The target is Redoxin, from Alphaproteobacteria.

Target sequence: MKLRLLPALVAITFLNLTAAAAEPPLAKFAAGEVANFTAHAEPRPLEAIAFQDADGAERSLADFEGQVVLVNLWATWCAPCRHEMPSLDRLAEAIDDPDFSLVAISLDRSGADKAKAFLDEIGVENLDFYIDPTARTGMRLQAFGLPVTILIGRSGRELGRLVGPAEWDSEEAQDLIRAALAGGS

Starting binder sequence: MKVLLASVDVDKKNKTAEFDGEEYDEDDPEIVKYGKQTVKEQRKIAKEYEKKGYKVKYVKEGFLE

A model of the two together, with the target as the first chain:
Amino acid sequence: MKLRLLPALVAITFLNLTAAAAEPPLAKFAAGEVANFTAHAEPRPLEAIAFQDADGAERSLADFEGQVVLVNLWATWCAPCRHEMPSLDRLAEAIDDPDFSLVAISLDRSGADKAKAFLDEIGVENLDFYIDPTARTGMRLQAFGLPVTILIGRSGRELGRLVGPAEWDSEEAQDLIRAALAGGS
Amino acid sequence: MKVLLASVDVDKKNKTAEFDGEEYDEDDPEIVKYGKQTVKEQRKIAKEYEKKGYKVKYVKEGFLE
Repeated sequence: MKLRLLPALVAITFLNLTAAAAEPPLAKFAAGEVANFTAHAEPRPLEAIAFQDADGAERSLADFEGQVVLVNLWATWCAPCRHEMPSLDRLAEAIDDPDFSLVAISLDRSGADKAKAFLDEIGVENLDFYIDPTARTGMRLQAFGLPVTILIGRSGRELGRLVGPAEWDSEEAQDLIRAALAGGS
Repeated sequence: MKVLLASVDVDKKNKTAEFDGEEYDEDDPEIVKYGKQTVKEQRKIAKEYEKKGYKVKYVKEGFLE
């Protein structure tokens, strides 16, 4: 009696899960008034940043964990920053969603008084006050000019950014934010 | 050390651009490097718009050394 042992063929069942270089999920929303938005193919990690609230308490992006966050870097000496600020205020009002925060951070080295006075003068009502008088937030986010506006997904990673000003209360800007809210990234 | 945090204000309607920023004294070498990088990048943008026929004004000069 000859026992024939068949060799066990180990089938490698690993399907190649190579994601084809996917089109950036938000790229189709980079249109009209936000056409300059650069959508990332994959969410990117952010360096930690620290900034102050109106009372001088230290804040970080950990305070917004699980939310979609639009970070705007601005300063009172930055004319395009000043010009777009009312549209950011209107965007914060228009996106009435507890999972969305608009975090406008002044980089004014002179401190908070001038930045607060400007926001009061233009009648901002829907934005909390944030400042980083060290300007390290600009360095860590690689904002080599102002304004820079960074869209952060629920995972705390960067979905994309817009360098320069935009009309943030436009239909296109609102569609971009609502897409980020829906995507969960 | 004198540092400029620079920005360019582009007015597409009037076809003008204005290079400006905040000057201050800084001793932190990381922030000095950051300021020099803003000047470098914003001057590049200003030159690109000048090539497009924009009238460019340098309100501040900046510090690259």

All structures and binding effects described here were predicted by computation, and none was measured in an experiment.

The first step, S7A in the binder's first strand, left predicted affinity about the same. Serine had rested against target W77 and hydrogen-bonded to the backbone of target L146. Alanine lost that bond but touched both residues, suggesting the hydroxyl was dispensable. The starting design remained the parent sequence.

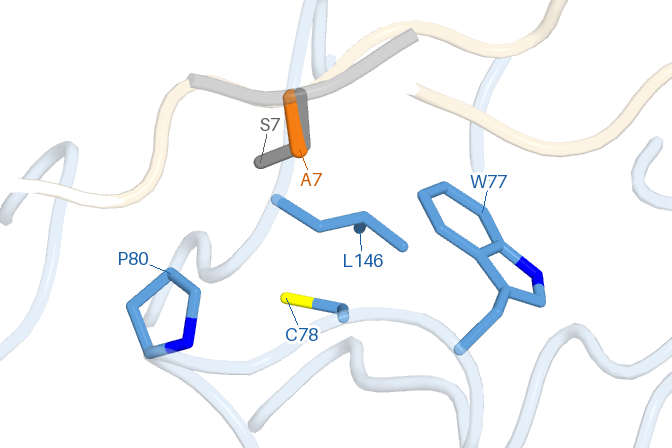
S7A near target W77 and L146, with the old side chain gray, the new one orange and target residues blue. Each close-up shows one of several predicted models, with close polar atoms joined by dashes; the discussion ignores those that don't recur across predictions.

Next, V8L, E26Q, E30Y and Q37S were together predicted to weaken binding. Binder position 26 lost its salt bridge to target R109, and position 37 let go of target F144. The larger side chains at 8 and 30 only grazed the target, apparently offering little in return. The set was dropped.

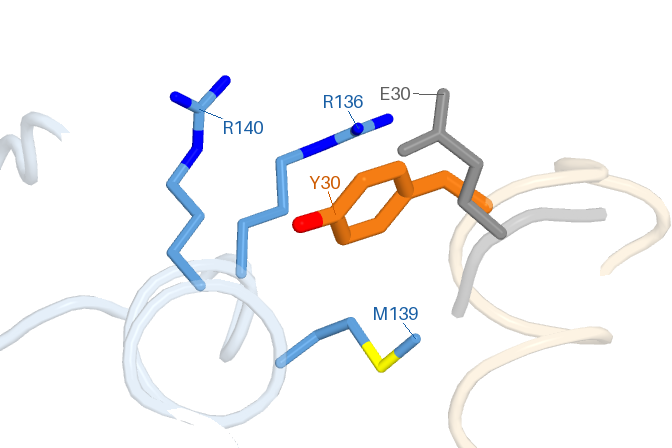
E30Y beside target R136, M139 and R140.

I31W, in the binder's helix, was predicted to be harmless. Isoleucine had lain against target R136 and M139, whereas tryptophan met A135 and R136. The exchange seems to have been an even one, and isoleucine stayed.

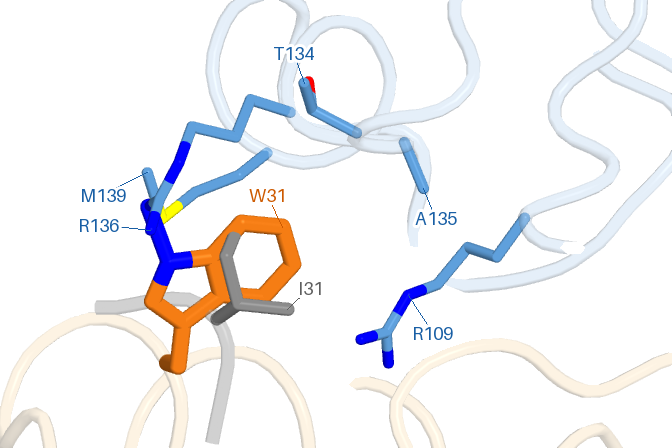
I31W with target A135, R136 and M139.

With S7I, D9N, Y24Q and Y34F, predicted affinity fell. Binder position 34 lost its hydrogen bond to the backbone of target A143, position 9 left target A79, and position 24 now only brushed target R109. Binder I7 traded serine's hydrogen bond for contact with target C78 and P80. The whole binder also shifted, making blame hard to assign, and none of these mutations was kept.

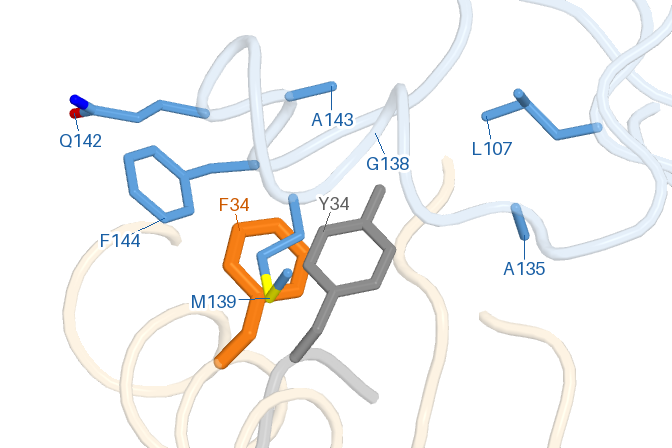
Y34F among target G138, M139, Q142, A143 and F144.

The combination E26P, E30M, Y34R and T38L was expected to hurt badly and was discarded. Binder Y34 had nestled among target G138, M139, A143 and F144. Arginine gave up that patch for a salt bridge with target E47, while proline removed the bridge to target R109. Losing the aromatic ring is a plausible cause, though this step did not isolate it.

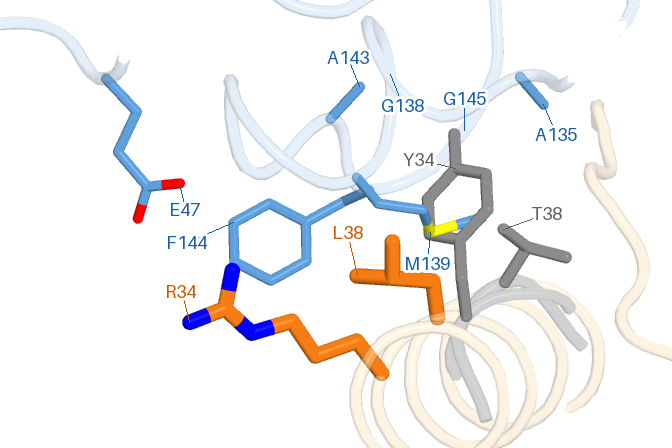
Y34R and T38L with target E47, M139, A143 and F144.

D9V alone was predicted to be very harmful. Aspartate had touched target A79 and P80, and valine reached only P80. That small difference hardly explains so large an effect, although the site may prefer a small, charged side chain. The parent sequence kept D9.

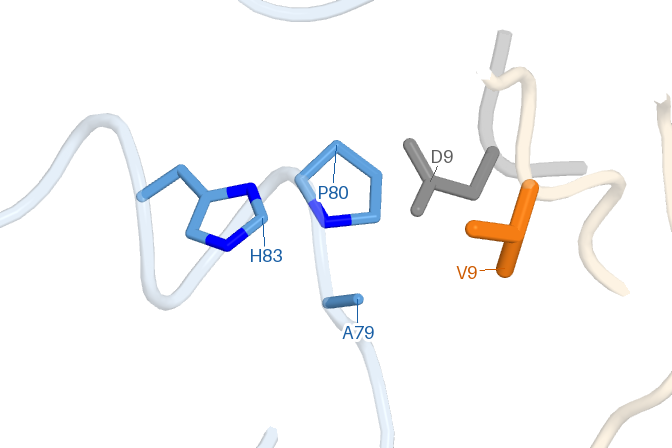
D9V next to target A79, P80 and H83.

Predicted affinity fell steeply with D9E, E22F, I31D and T38L, which were rejected. The variant could not be placed reliably on the target, so its contacts are unknown. The mutations disturbed the sensitive position 9 and put a charge where binder I31 had met target M139, either of which might have contributed.

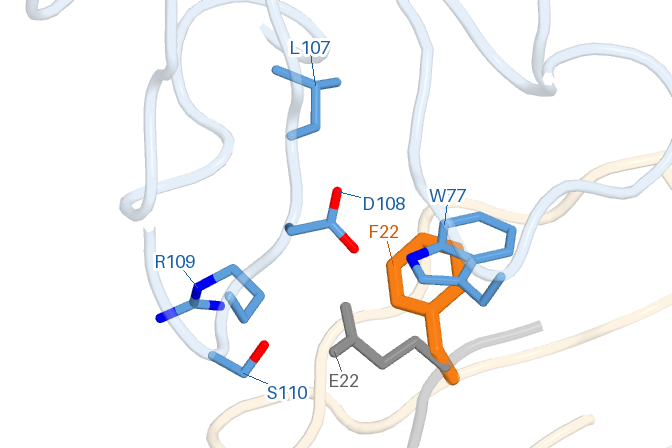
E22F near target W77, D108 and R109, with the variant overlaid on the parent's pose.

E30R made no real difference to predicted binding and was not adopted. Glutamate had only skimmed target M139. Arginine settled against it and formed a salt bridge with target E47, but also approached the positive target R140, so attraction and repulsion may have cancelled.

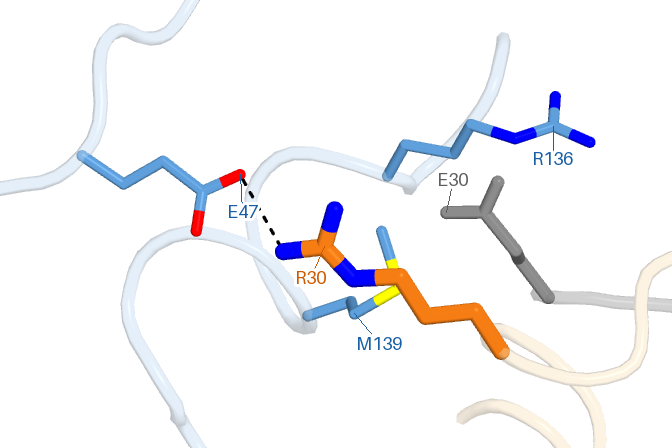
E30R with target E47, R136 and M139.

In the binder's second strand, E22M was predicted to be neutral. Glutamate had hydrogen-bonded to target W77 and the backbone of target R109, while sitting near the negative target D108. Methionine kept only its packing against W77. Relief from charge repulsion perhaps offset the lost bonds, and E22 stayed.

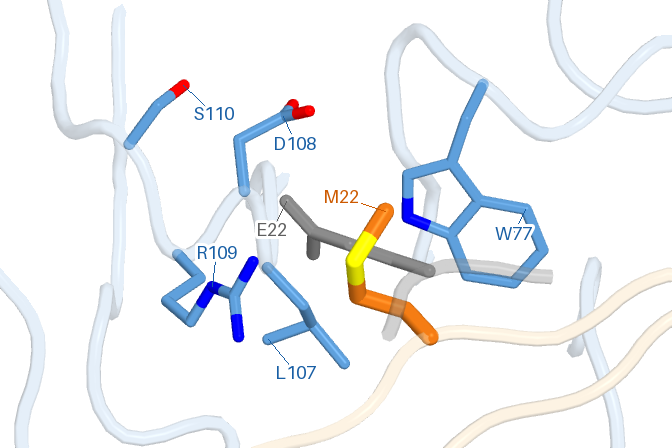
E22M beside target W77, D108 and R109.

I31M was predicted to strengthen binding, and the variant became the parent sequence. Methionine preserved isoleucine's contacts with target R136 and M139 and added target A135. Tryptophan had reached A135 only at the expense of M139, so a slender, flexible side chain seems better able to span this stretch of the target.

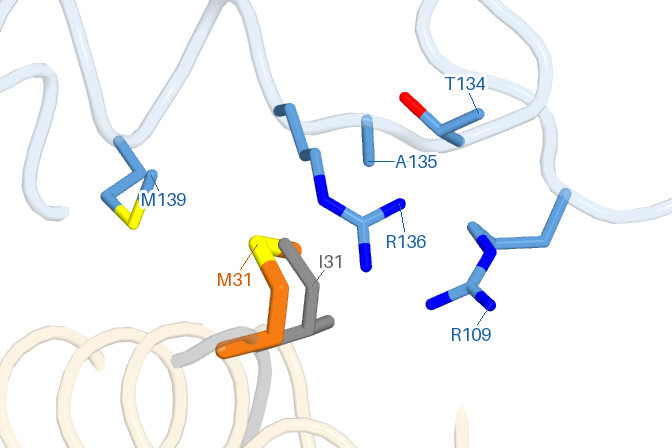
I31M with target A135, R136 and M139.

On that new parent, V3I, T38V, V59K and G62P left predicted affinity essentially unchanged and were set aside. Binder V38 met target F144 as threonine had, and the other mutated residues made no lasting target contact. Elsewhere, the hydrogen bond to the backbone of target L146 passed from binder S7 to the backbone of binder A6.

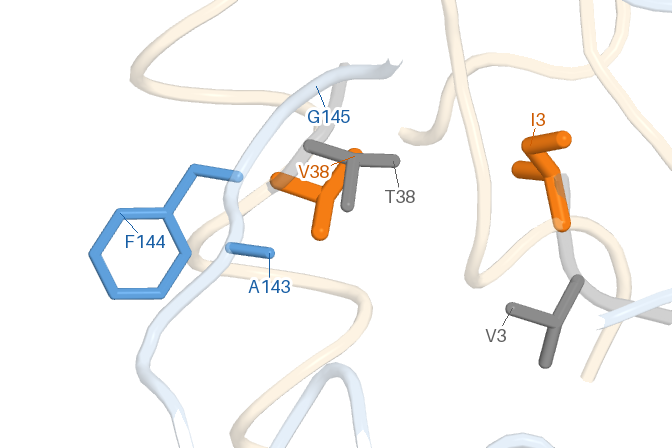
T38V and V3I, shown with target A143, F144 and G145.

Y24Q, E26A, Y34W and Q37H were collectively predicted to be harmless, but were not carried forward. Binder positions 24 and 26 both lost target R109, with Q24 touching target A135 instead. Binder W34 covered much of tyrosine's patch and hydrogen-bonded to the backbones of target G138 and A143, while binder H37 stayed on target F144. Another aromatic hydrogen-bond donor thus appears acceptable at 34.

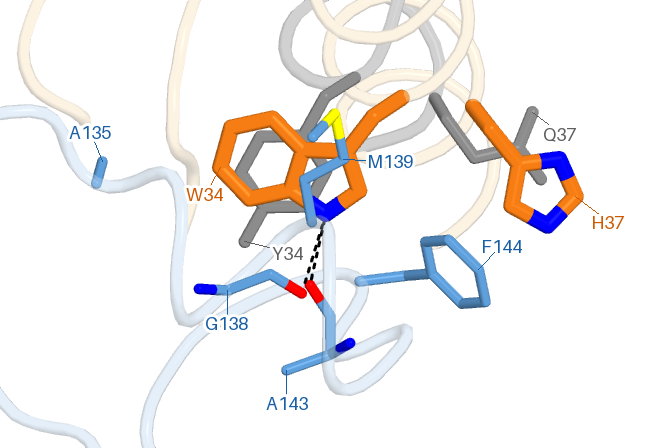
Y34W and Q37H among target G138, M139, A143 and F144.

The step combining S7G, E26D, E30I and M31L was predicted to weaken binding greatly and was discarded. Glycine lost serine's contacts with target W77 and L146, and leucine held target R136 but neither A135 nor M139. Positions 26 and 30 kept their partners, which points toward 7 and 31 without separating them. Glycine may also have loosened the strand.

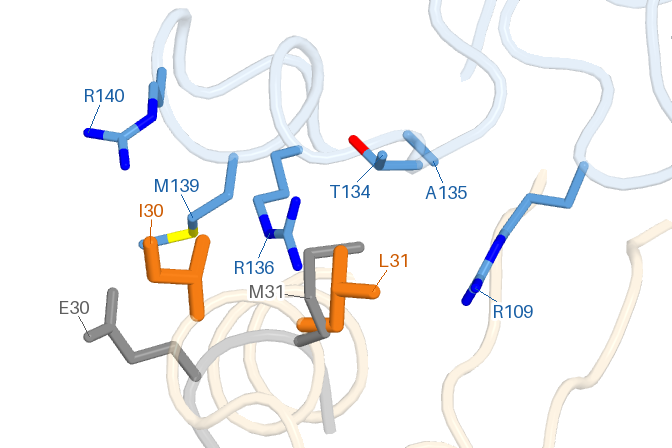
M31L and E30I near target A135, R136, M139 and R140.

With V3I, E18I, T38V and E41V, predicted affinity rose, and all four entered the parent sequence. The valines at 38 and 41 replaced polar side chains against target F144, plausibly suiting its nonpolar ring, while binder I3 and I18 made no stable target contact. Binder A6 again took over the hydrogen bond to target L146, and binder E26 lost its bridge to target R109. V3I and T38V had already appeared in a neutral set, so E41V or E18I may have made the difference, but neither was tested alone.

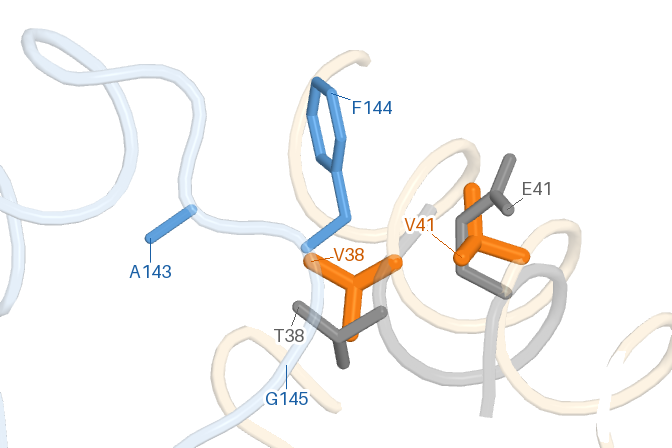
T38V and E41V beside target A143, F144 and G145.

A6F, E23D, M31Y and Q37M were expected to hurt and were not kept. Binder F6 added packing and a backbone hydrogen bond at target F144, and positions 23 and 37 held their contacts. Binder Y31 bonded to the backbone of target T134 but lost A135, as did binder L5. Uncovering target A135 may have helped outweigh the gains.

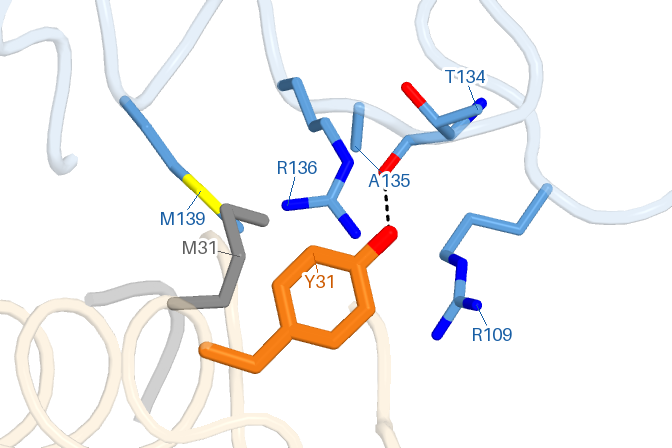
M31Y with target T134, A135, R136 and M139.

S7P, M31D, Y34E and Q37E sent predicted affinity far down and were rejected. No dependable bound arrangement emerged, so any explanation rests on chemistry. Acidic side chains are a poor match for target M139 and F144, and proline could have distorted the binder's first strand.

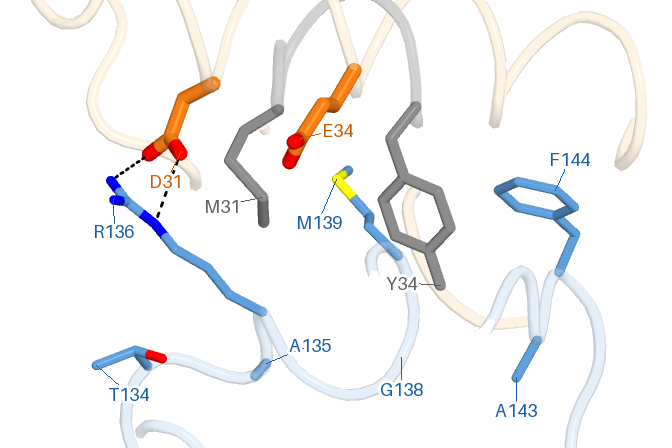
Y34E and M31D, shown with target R136, M139 and F144.

By itself, Y34D was predicted to be severely harmful, so tyrosine stayed. It had spread across target G138, M139, A143 and F144 and hydrogen-bonded to the backbones of G138 and A143. Aspartate touched only M139, suggesting that a short, charged side chain cannot fill this site.

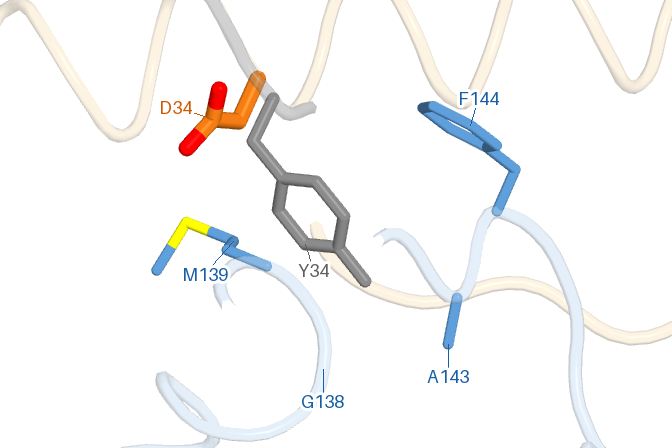
Y34D among target G138, M139, A143 and F144.

E30S had little effect on predicted binding and was not adopted. Glutamate had made only glancing contact with target M139 and R140, and serine did likewise with R136 and M139. As with E30R, the result suggests a tolerant position at the rim of the interface.

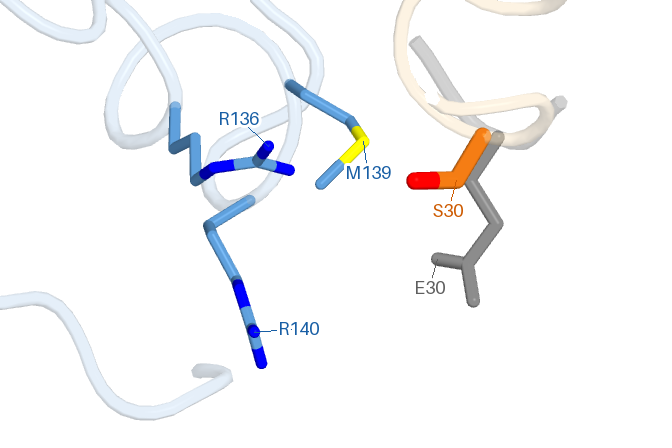
E30S near target R136, M139 and R140.

The best design overall carried V3I, E18I, I31M, T38V and E41V. It was predicted to bind far better than the start, with a confidently modelled interface.

Final binder sequence: MKILLASVDVDKKNKTAIFDGEEYDEDDPEMVKYGKQVVKVQRKIAKEYEKKGYKVKYVKEGFLE

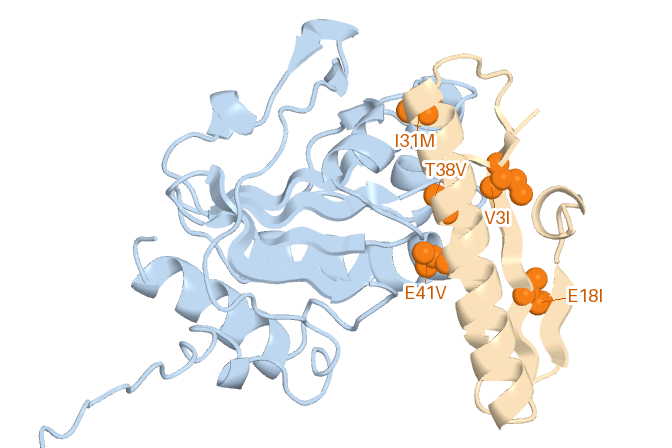
The final complex, with the target pale blue, the binder pale orange and side chains that differ from the start as orange spheres.

The predictions favor a binder helix that covers the target from A135 to F144 with largely nonpolar side chains. That means a flexible methionine at binder position 31 and an aromatic hydrogen-bond donor at 34, either tyrosine or perhaps tryptophan. Valines at 38 and 41 appear to suit target F144, though their benefit was seen only within a group of mutations.

Along the binder's strands, the predictions favor keeping D9 against target A79 and P80, with serine or alanine at 7. The best model also placed binder L5 and E22 on target W77, binder Y24 on target R109 and the backbone of binder A6 against target L146, while binder E26 and D28 formed salt bridges with target R136. Binder positions 22 and 30 tolerated the single changes tried. The clearest things to avoid are valine at 9 and aspartate at 34. With less certainty, the predictions also argue against glycine or proline at 7 and other charged residues at 31 or 34.